Designing an antibody Fv against a VOC domain-containing protein

The target is a VOC domain-containing protein from the Terrabacteria group: MDTFEQNPGIKSADHIALRVADYDQSVRFYTGTLGFELETEWTLGEAAPGLRFAYVRLGSFKIEIIGDGQLTPAPATVDIPDHLSRSGFIHLCLRVENLNDTLAELRRRGVEVFVEPFDVEPISQHLALIKDNSGNVIELAQAFAS

The starting Fv, with heavy (HC) and light (LC) chains each numbered sequentially: VH: EVQLVESGGGLIQPGGSLRLSCAASGLTISKVGMSWVRQAPGKGLEWVSVIDVFGSTYYADSVKGRFTISRDNSKNTLYLQMNSLRAEDTAVYYCARKDAFSDSWGQGTLVTVSS VL: DIQMTQSPSSLSASVGDRVTITCQASQDINKLLNWYQQKPGKAPKLLIYDADELQTGVPSRFSGSGSGTDFTFTISSLQPEDIATYYCQQRKSKKRTFGQGTRLEIK

All structures and effects described here come from a prediction model, not from measurement, and real binding may differ.

Mutant 1. The HC L27F/V53F/R97N/F101M mutant should bind the target far less avidly than the starting design, our first template. Originally, HC V53 (CDR-H2) packs against target I80, V115 and F118, HC R97 (CDR-H3) pairs with target E116, and HC F101 rests on target L99, N100, P117 and H126. HC L27 makes no stable contact. The mutant has no reliable docking position, and with three contact residues altered, no single substitution can be blamed.

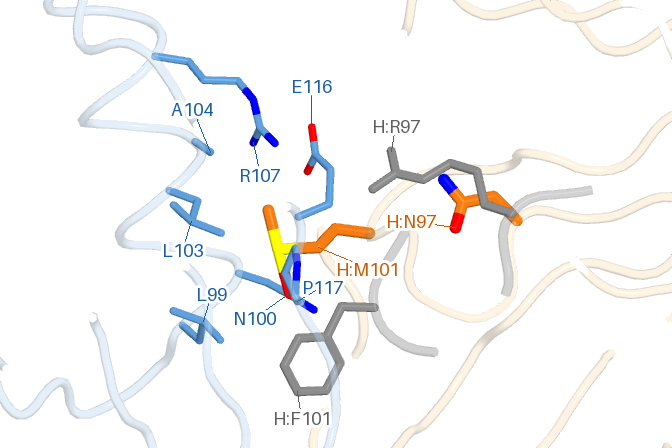
HC F101M and R97N near target L99, N100, E116 and P117, with old side chains gray, new ones orange and target residues blue. Only one of the repeated predictions is pictured each time, with dashes for its possible hydrogen bonds; the discussion ignores those that don't recur across predictions.

Mutant 2. According to the prediction, HC F54M/F101Q with LC L32I/R91Y makes the binder much worse at holding the target. In the template, HC F54 covers hydrophobic target I80, L84 and F118, LC L32 meets target F144, and LC R91 forms a salt bridge with target D119. Removing two aromatic rings and a charge pair plausibly explains why no convincing complex emerges.

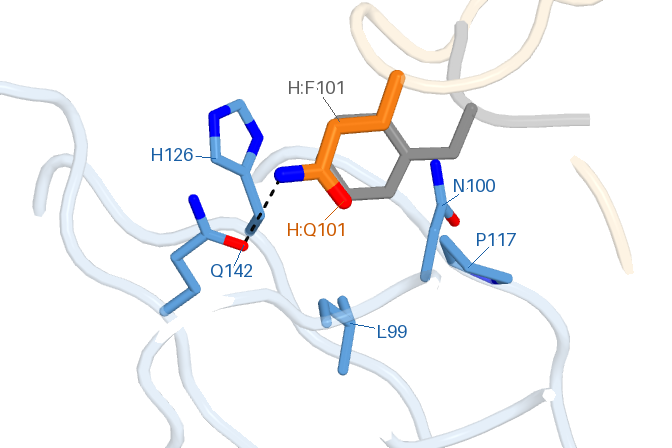
HC F101Q near target L99, N100, P117 and H126.

Mutant 3. HC F101Q with LC K92Y, compared with the template, produces much looser predicted binding. Tyrosine cannot reproduce the salt bridge from LC K92 (CDR-L3) to target E121, and polar glutamine may be a poor match for target L99 and P117. Either could matter, since the model cannot place this mutant reliably.

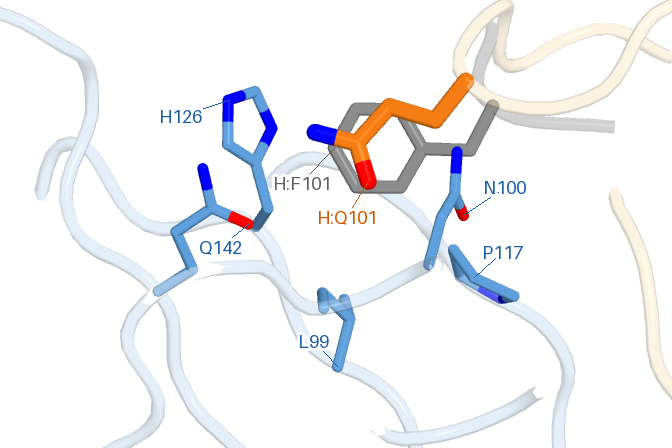
HC F101Q beside target L99, P117 and H126.

Mutant 4. The mutant combining HC K31R with LC N30R should bind more avidly than the template. At HC 31 (CDR-H1), arginine preserves lysine's salt bridge to target E112, packing on target F114 and backbone hydrogen bond to target E116. LC N30 (CDR-L1) only grazes target E121, whereas the longer arginine hydrogen-bonds to target S124 and lies against target F144. These additions suggest that LC N30R contributes more, although it is not tested alone. Meanwhile, HC F101 loses a hydrogen bond to target N100, and HC D99 approaches the like-charged target E116. This mutant becomes the template.

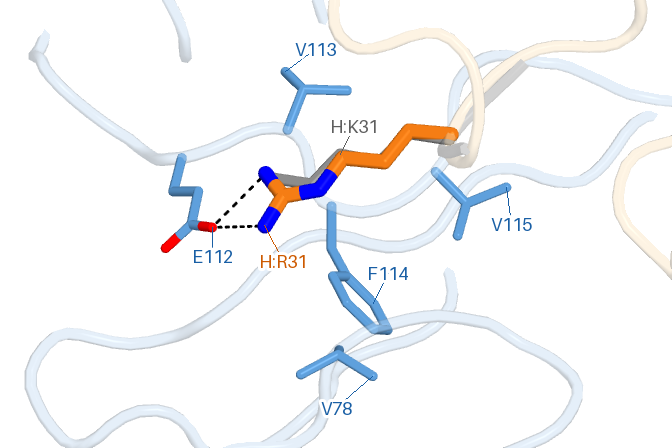
HC K31R near target E112, V113 and F114.

Mutant 5. The prediction is that HC S30Y/F101L with LC L32F/Y49M leaves the binder much worse at holding the target. HC S30 and framework residue LC Y49 had only marginal contacts, with target V78 and D79 and with target N100, respectively. Crowding by the new rings, including the one introduced beside target F144, is conceivable, but there is no dependable modelled complex to check.

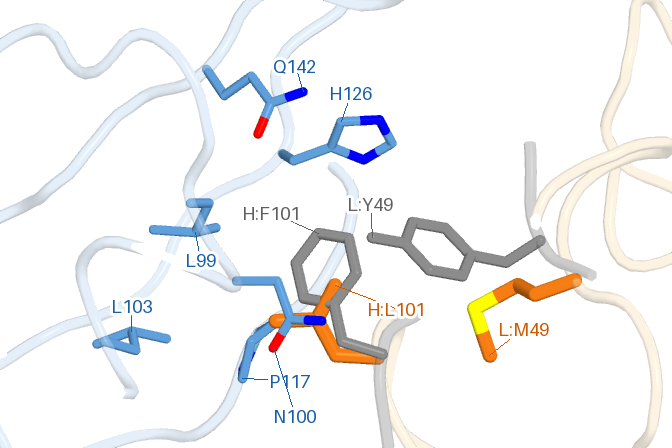
HC F101L and LC Y49M near target L99, N100 and P117.

Mutant 6. HC V32T/G33F/G55A/K98E produces tighter predicted binding than the template. HC T32 packs against target E116 as valine did, while HC F33 reaches target F118, which glycine left untouched. HC A55 just brushes target P81, and HC E98 gives up lysine's faint contact with target P117. The unchanged HC A100 now packs on target P117 and F118 and forms a backbone hydrogen bond with the proline. Fuller burial of this nonpolar patch may outweigh the loss of the salt bridge from HC R97 to target E116. All four substitutions enter the template.

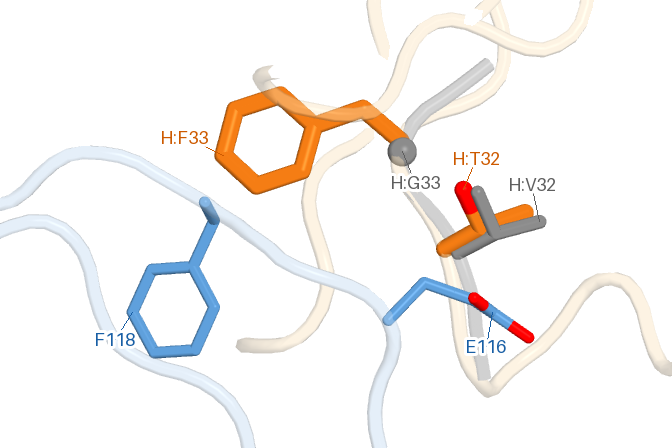
HC V32T and G33F with target E116 and F118.

Mutant 7. The HC F54I/F101A mutant should bind far less avidly than the template. The two phenylalanines cover separate patches, one around target I80 and L84, the other around target L99 and P117. Shrinking both probably removes too much packing, and no credible binding arrangement remains.

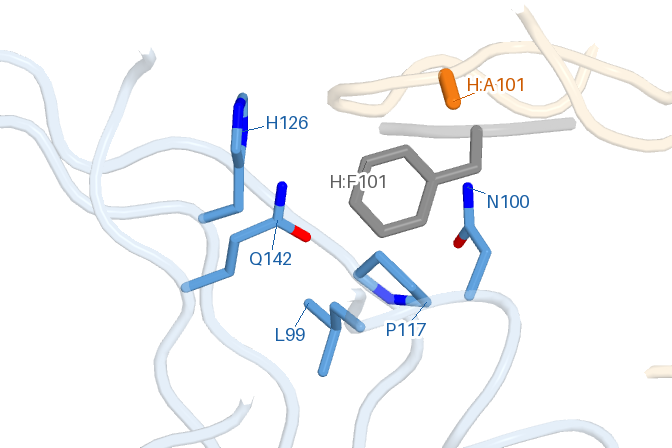
HC F101A near target L99, N100, P117 and H126.

Mutant 8. According to the prediction, HC A100M with LC R30Y makes the binder much worse at holding the target. Methionine in CDR-H3 loses alanine's backbone hydrogen bond to target P117 and its contact with target F118. It touches target H126, which HC F101 no longer reaches, suggesting that the longer side chain disturbs the loop. LC Y30 retains target F144 but lacks arginine's hydrogen bond to target S124 and the salt bridge it makes with target E121 in this template.

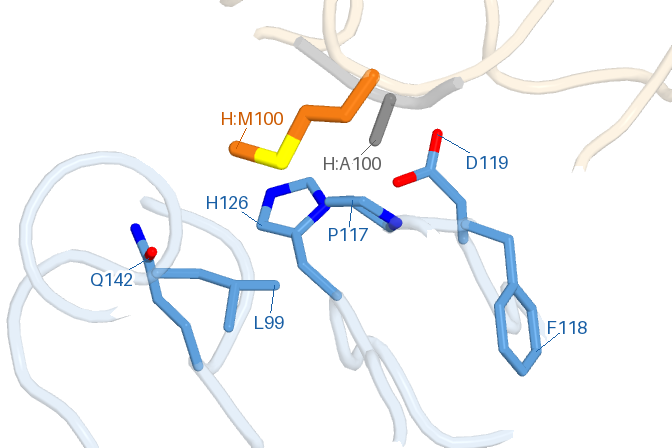
HC A100M among target P117, F118, D119 and H126.

Mutant 9. HC R31K with LC R30Y, compared with the template, produces roughly equivalent predicted binding. Lysine keeps the contacts of HC R31 and adds a hydrogen bond to the target V113 backbone, while LC Y30 merely skims target E121 and F144. Unless lysine compensates, the LC arginine is dispensable here, which points to HC A100M as the main problem in mutant 8. The template stays.

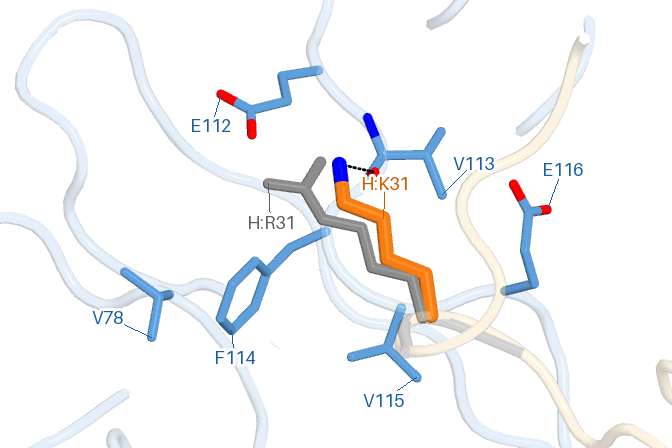
HC R31K near target E112, V113, F114 and E116.

Mutant 10. The HC F54W/A100P mutant should bind less avidly than the template. Tryptophan keeps target I80 and F118 but misses L84, and neighbouring HC V53 loses target F118, so the larger ring may fit poorly. Proline retains alanine's packing and adds target D119. However, it has no backbone NH to donate, and the hydrogen bond to target P117 disappears.

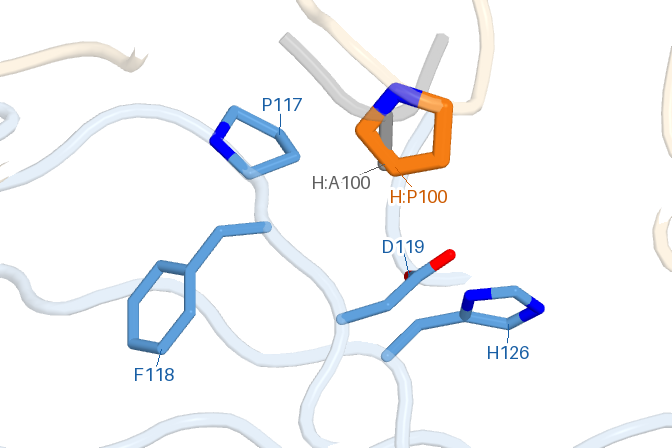
HC A100P beside target P117, F118 and D119.

Mutant 11. In the prediction, HC R31W/F33Y makes the binder much worse at holding the target. Tryptophan keeps the contacts with target F114 and E116 and hydrogen-bonds to the target V78 backbone, but cannot form the salt bridge to target E112. HC Y33 loses target F118, perhaps because its hydroxyl is hard to accommodate there.

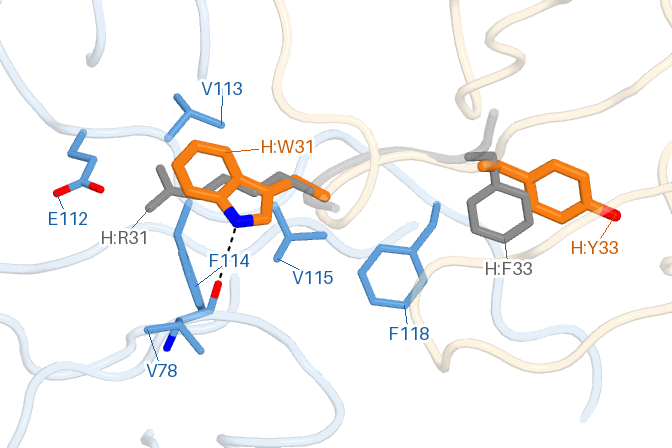
HC R31W and F33Y near target V78, E112, F114 and F118.

Mutant 12. HC F33I/F101L produces predicted binding about equivalent to the template's. Isoleucine still packs against target F118, so an aliphatic side chain can apparently serve. Leucine keeps only target N100 of phenylalanine's four partners, a loss that new contacts from HC R31 to target V78 and D79 may offset. Phenylalanine at HC 101 is thus replaceable in this setting, but the template is unchanged.

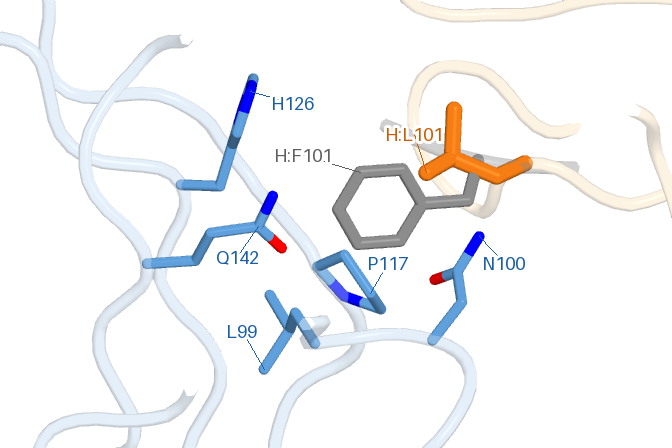
HC F101L near target L99, N100, P117 and H126.

Mutant 13. The mutant combining HC S30T with LC K94N should bind more avidly than the template. Neither position, in CDR-H1 and CDR-L3 respectively, touches the target consistently before or after substitution, so the contacts do not explain the gain. This mutant becomes the template.

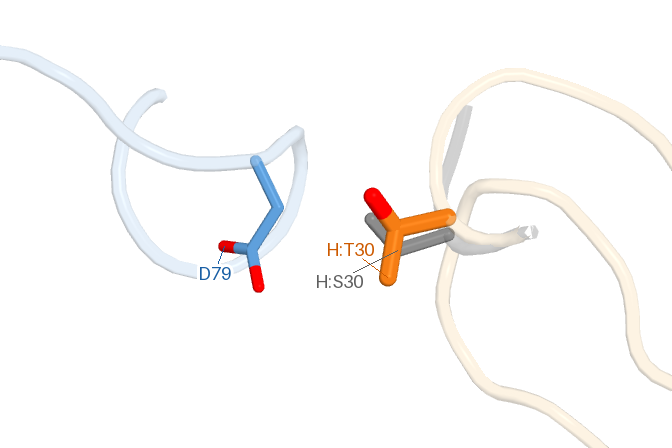
HC S30T near target D79.

Mutant 14. According to the prediction, HC F54V/A100M leaves the binder much worse at holding the target, with no reliable complex. Valine is probably too short to span target I80, L84 and F118 as phenylalanine does, and methionine may again disrupt the close fit against target P117.

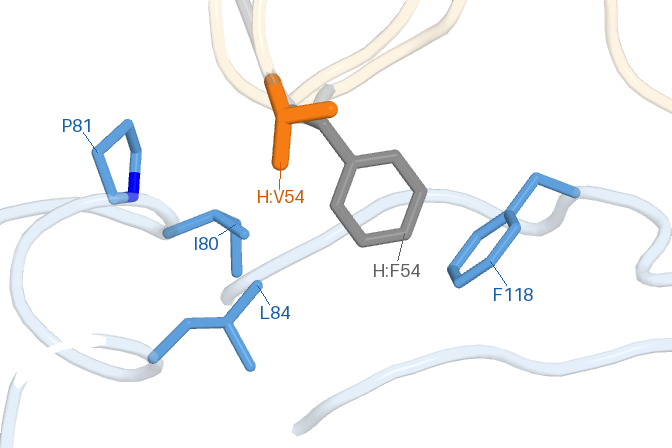
HC F54V near target I80, P81, L84 and F118.

Mutant 15. HC R31F/T32N/A100V with LC R30V, compared with the template, produces much looser predicted binding. HC F31 packs on target D79, F114 and V115 but forfeits the salt bridge to target E112, while HC N32 still meets target E116. HC V100 adds target H126 but loses the backbone hydrogen bond to target P117, and LC V30 reaches neither target E121 nor S124. Extra nonpolar contact seems not to repay these polar losses.

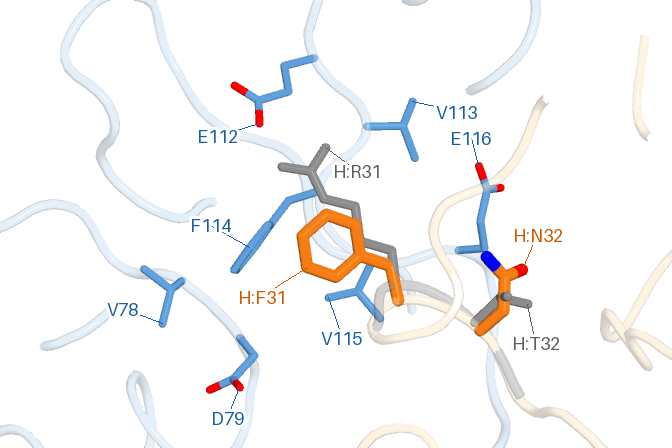
HC R31F and T32N near target D79, E112, F114 and E116.

Mutant 16. The mutant combining HC D99G with LC L32Y/Y49K/D50R should bind far less avidly than the template. Glycine removes a like charge near target E116, but also the side chain of a residue that packs on target E116 and P117. The LC substitutions put a larger group beside target F144 and replace the hydrogen-bond partners of target N100 (LC Y49) and H126 (LC D50). The model finds no trustworthy complex, so these effects cannot be separated.

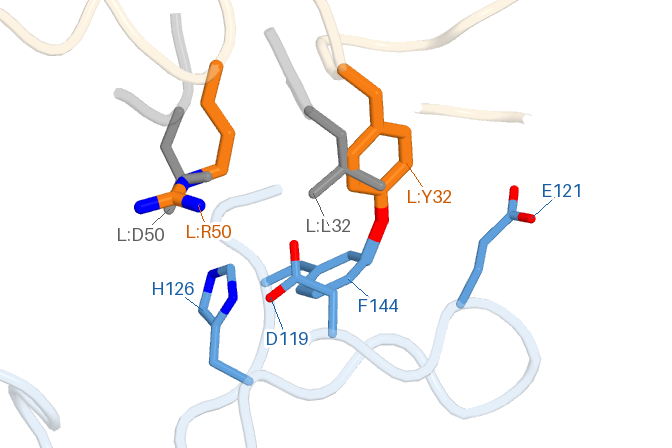
LC L32Y and D50R near target D119, E121, H126 and F144.

The best design overall is mutant 13, carrying HC S30T/K31R/V32T/G33F/G55A/K98E and LC N30R/K94N. It is predicted to bind far better than the starting design, with moderate confidence in the modelled interface.

Its sequence is: VH: EVQLVESGGGLIQPGGSLRLSCAASGLTITRTFMSWVRQAPGKGLEWVSVIDVFASTYYADSVKGRFTISRDNSKNTLYLQMNSLRAEDTAVYYCAREDAFSDSWGQGTLVTVSS VL: DIQMTQSPSSLSASVGDRVTITCQASQDIRKLLNWYQQKPGKAPKLLIYDADELQTGVPSRFSGSGSGTDFTFTISSLQPEDIATYYCQQRKSNKRTFGQGTRLEIK

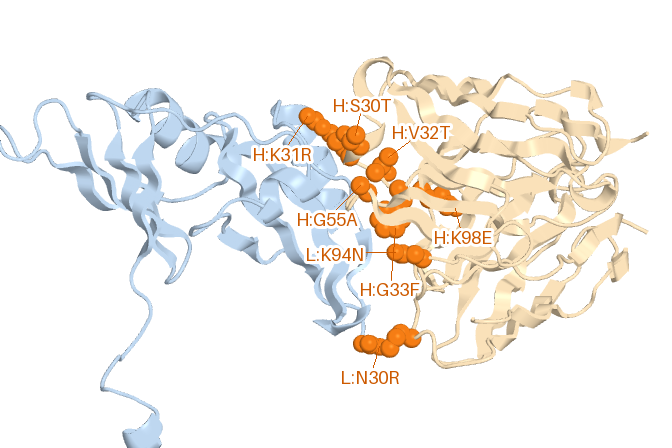
The final complex, with the target pale blue, the binder pale orange and side chains that differ from the start as orange spheres.

What does this target want? Since substitutions always come in groups, each preference is an inference. The predictions favor hydrophobic cover for target I80, L84, V115 and F118, provided by HC V53, HC F54 and phenylalanine or isoleucine at HC 33. They favor a small alanine at HC 100, whose backbone bonds to target P117, and a sizeable hydrophobic residue at HC 101, where phenylalanine makes broad contact and leucine is tolerated in one setting.

Around this core, the predictions favor arginine or lysine at HC 31, facing target E112. On the light chain, the best design keeps R91 against target D119, R30 and K92 by target E121, L32 on target F144, and Y49 and D50 hydrogen-bonded to target N100 and H126, though LC R30 appears negotiable. The changes to avoid are aromatic residues at HC 31, larger side chains or proline at HC 100, replacement of HC F54, and combinations that strip several established contacts at once.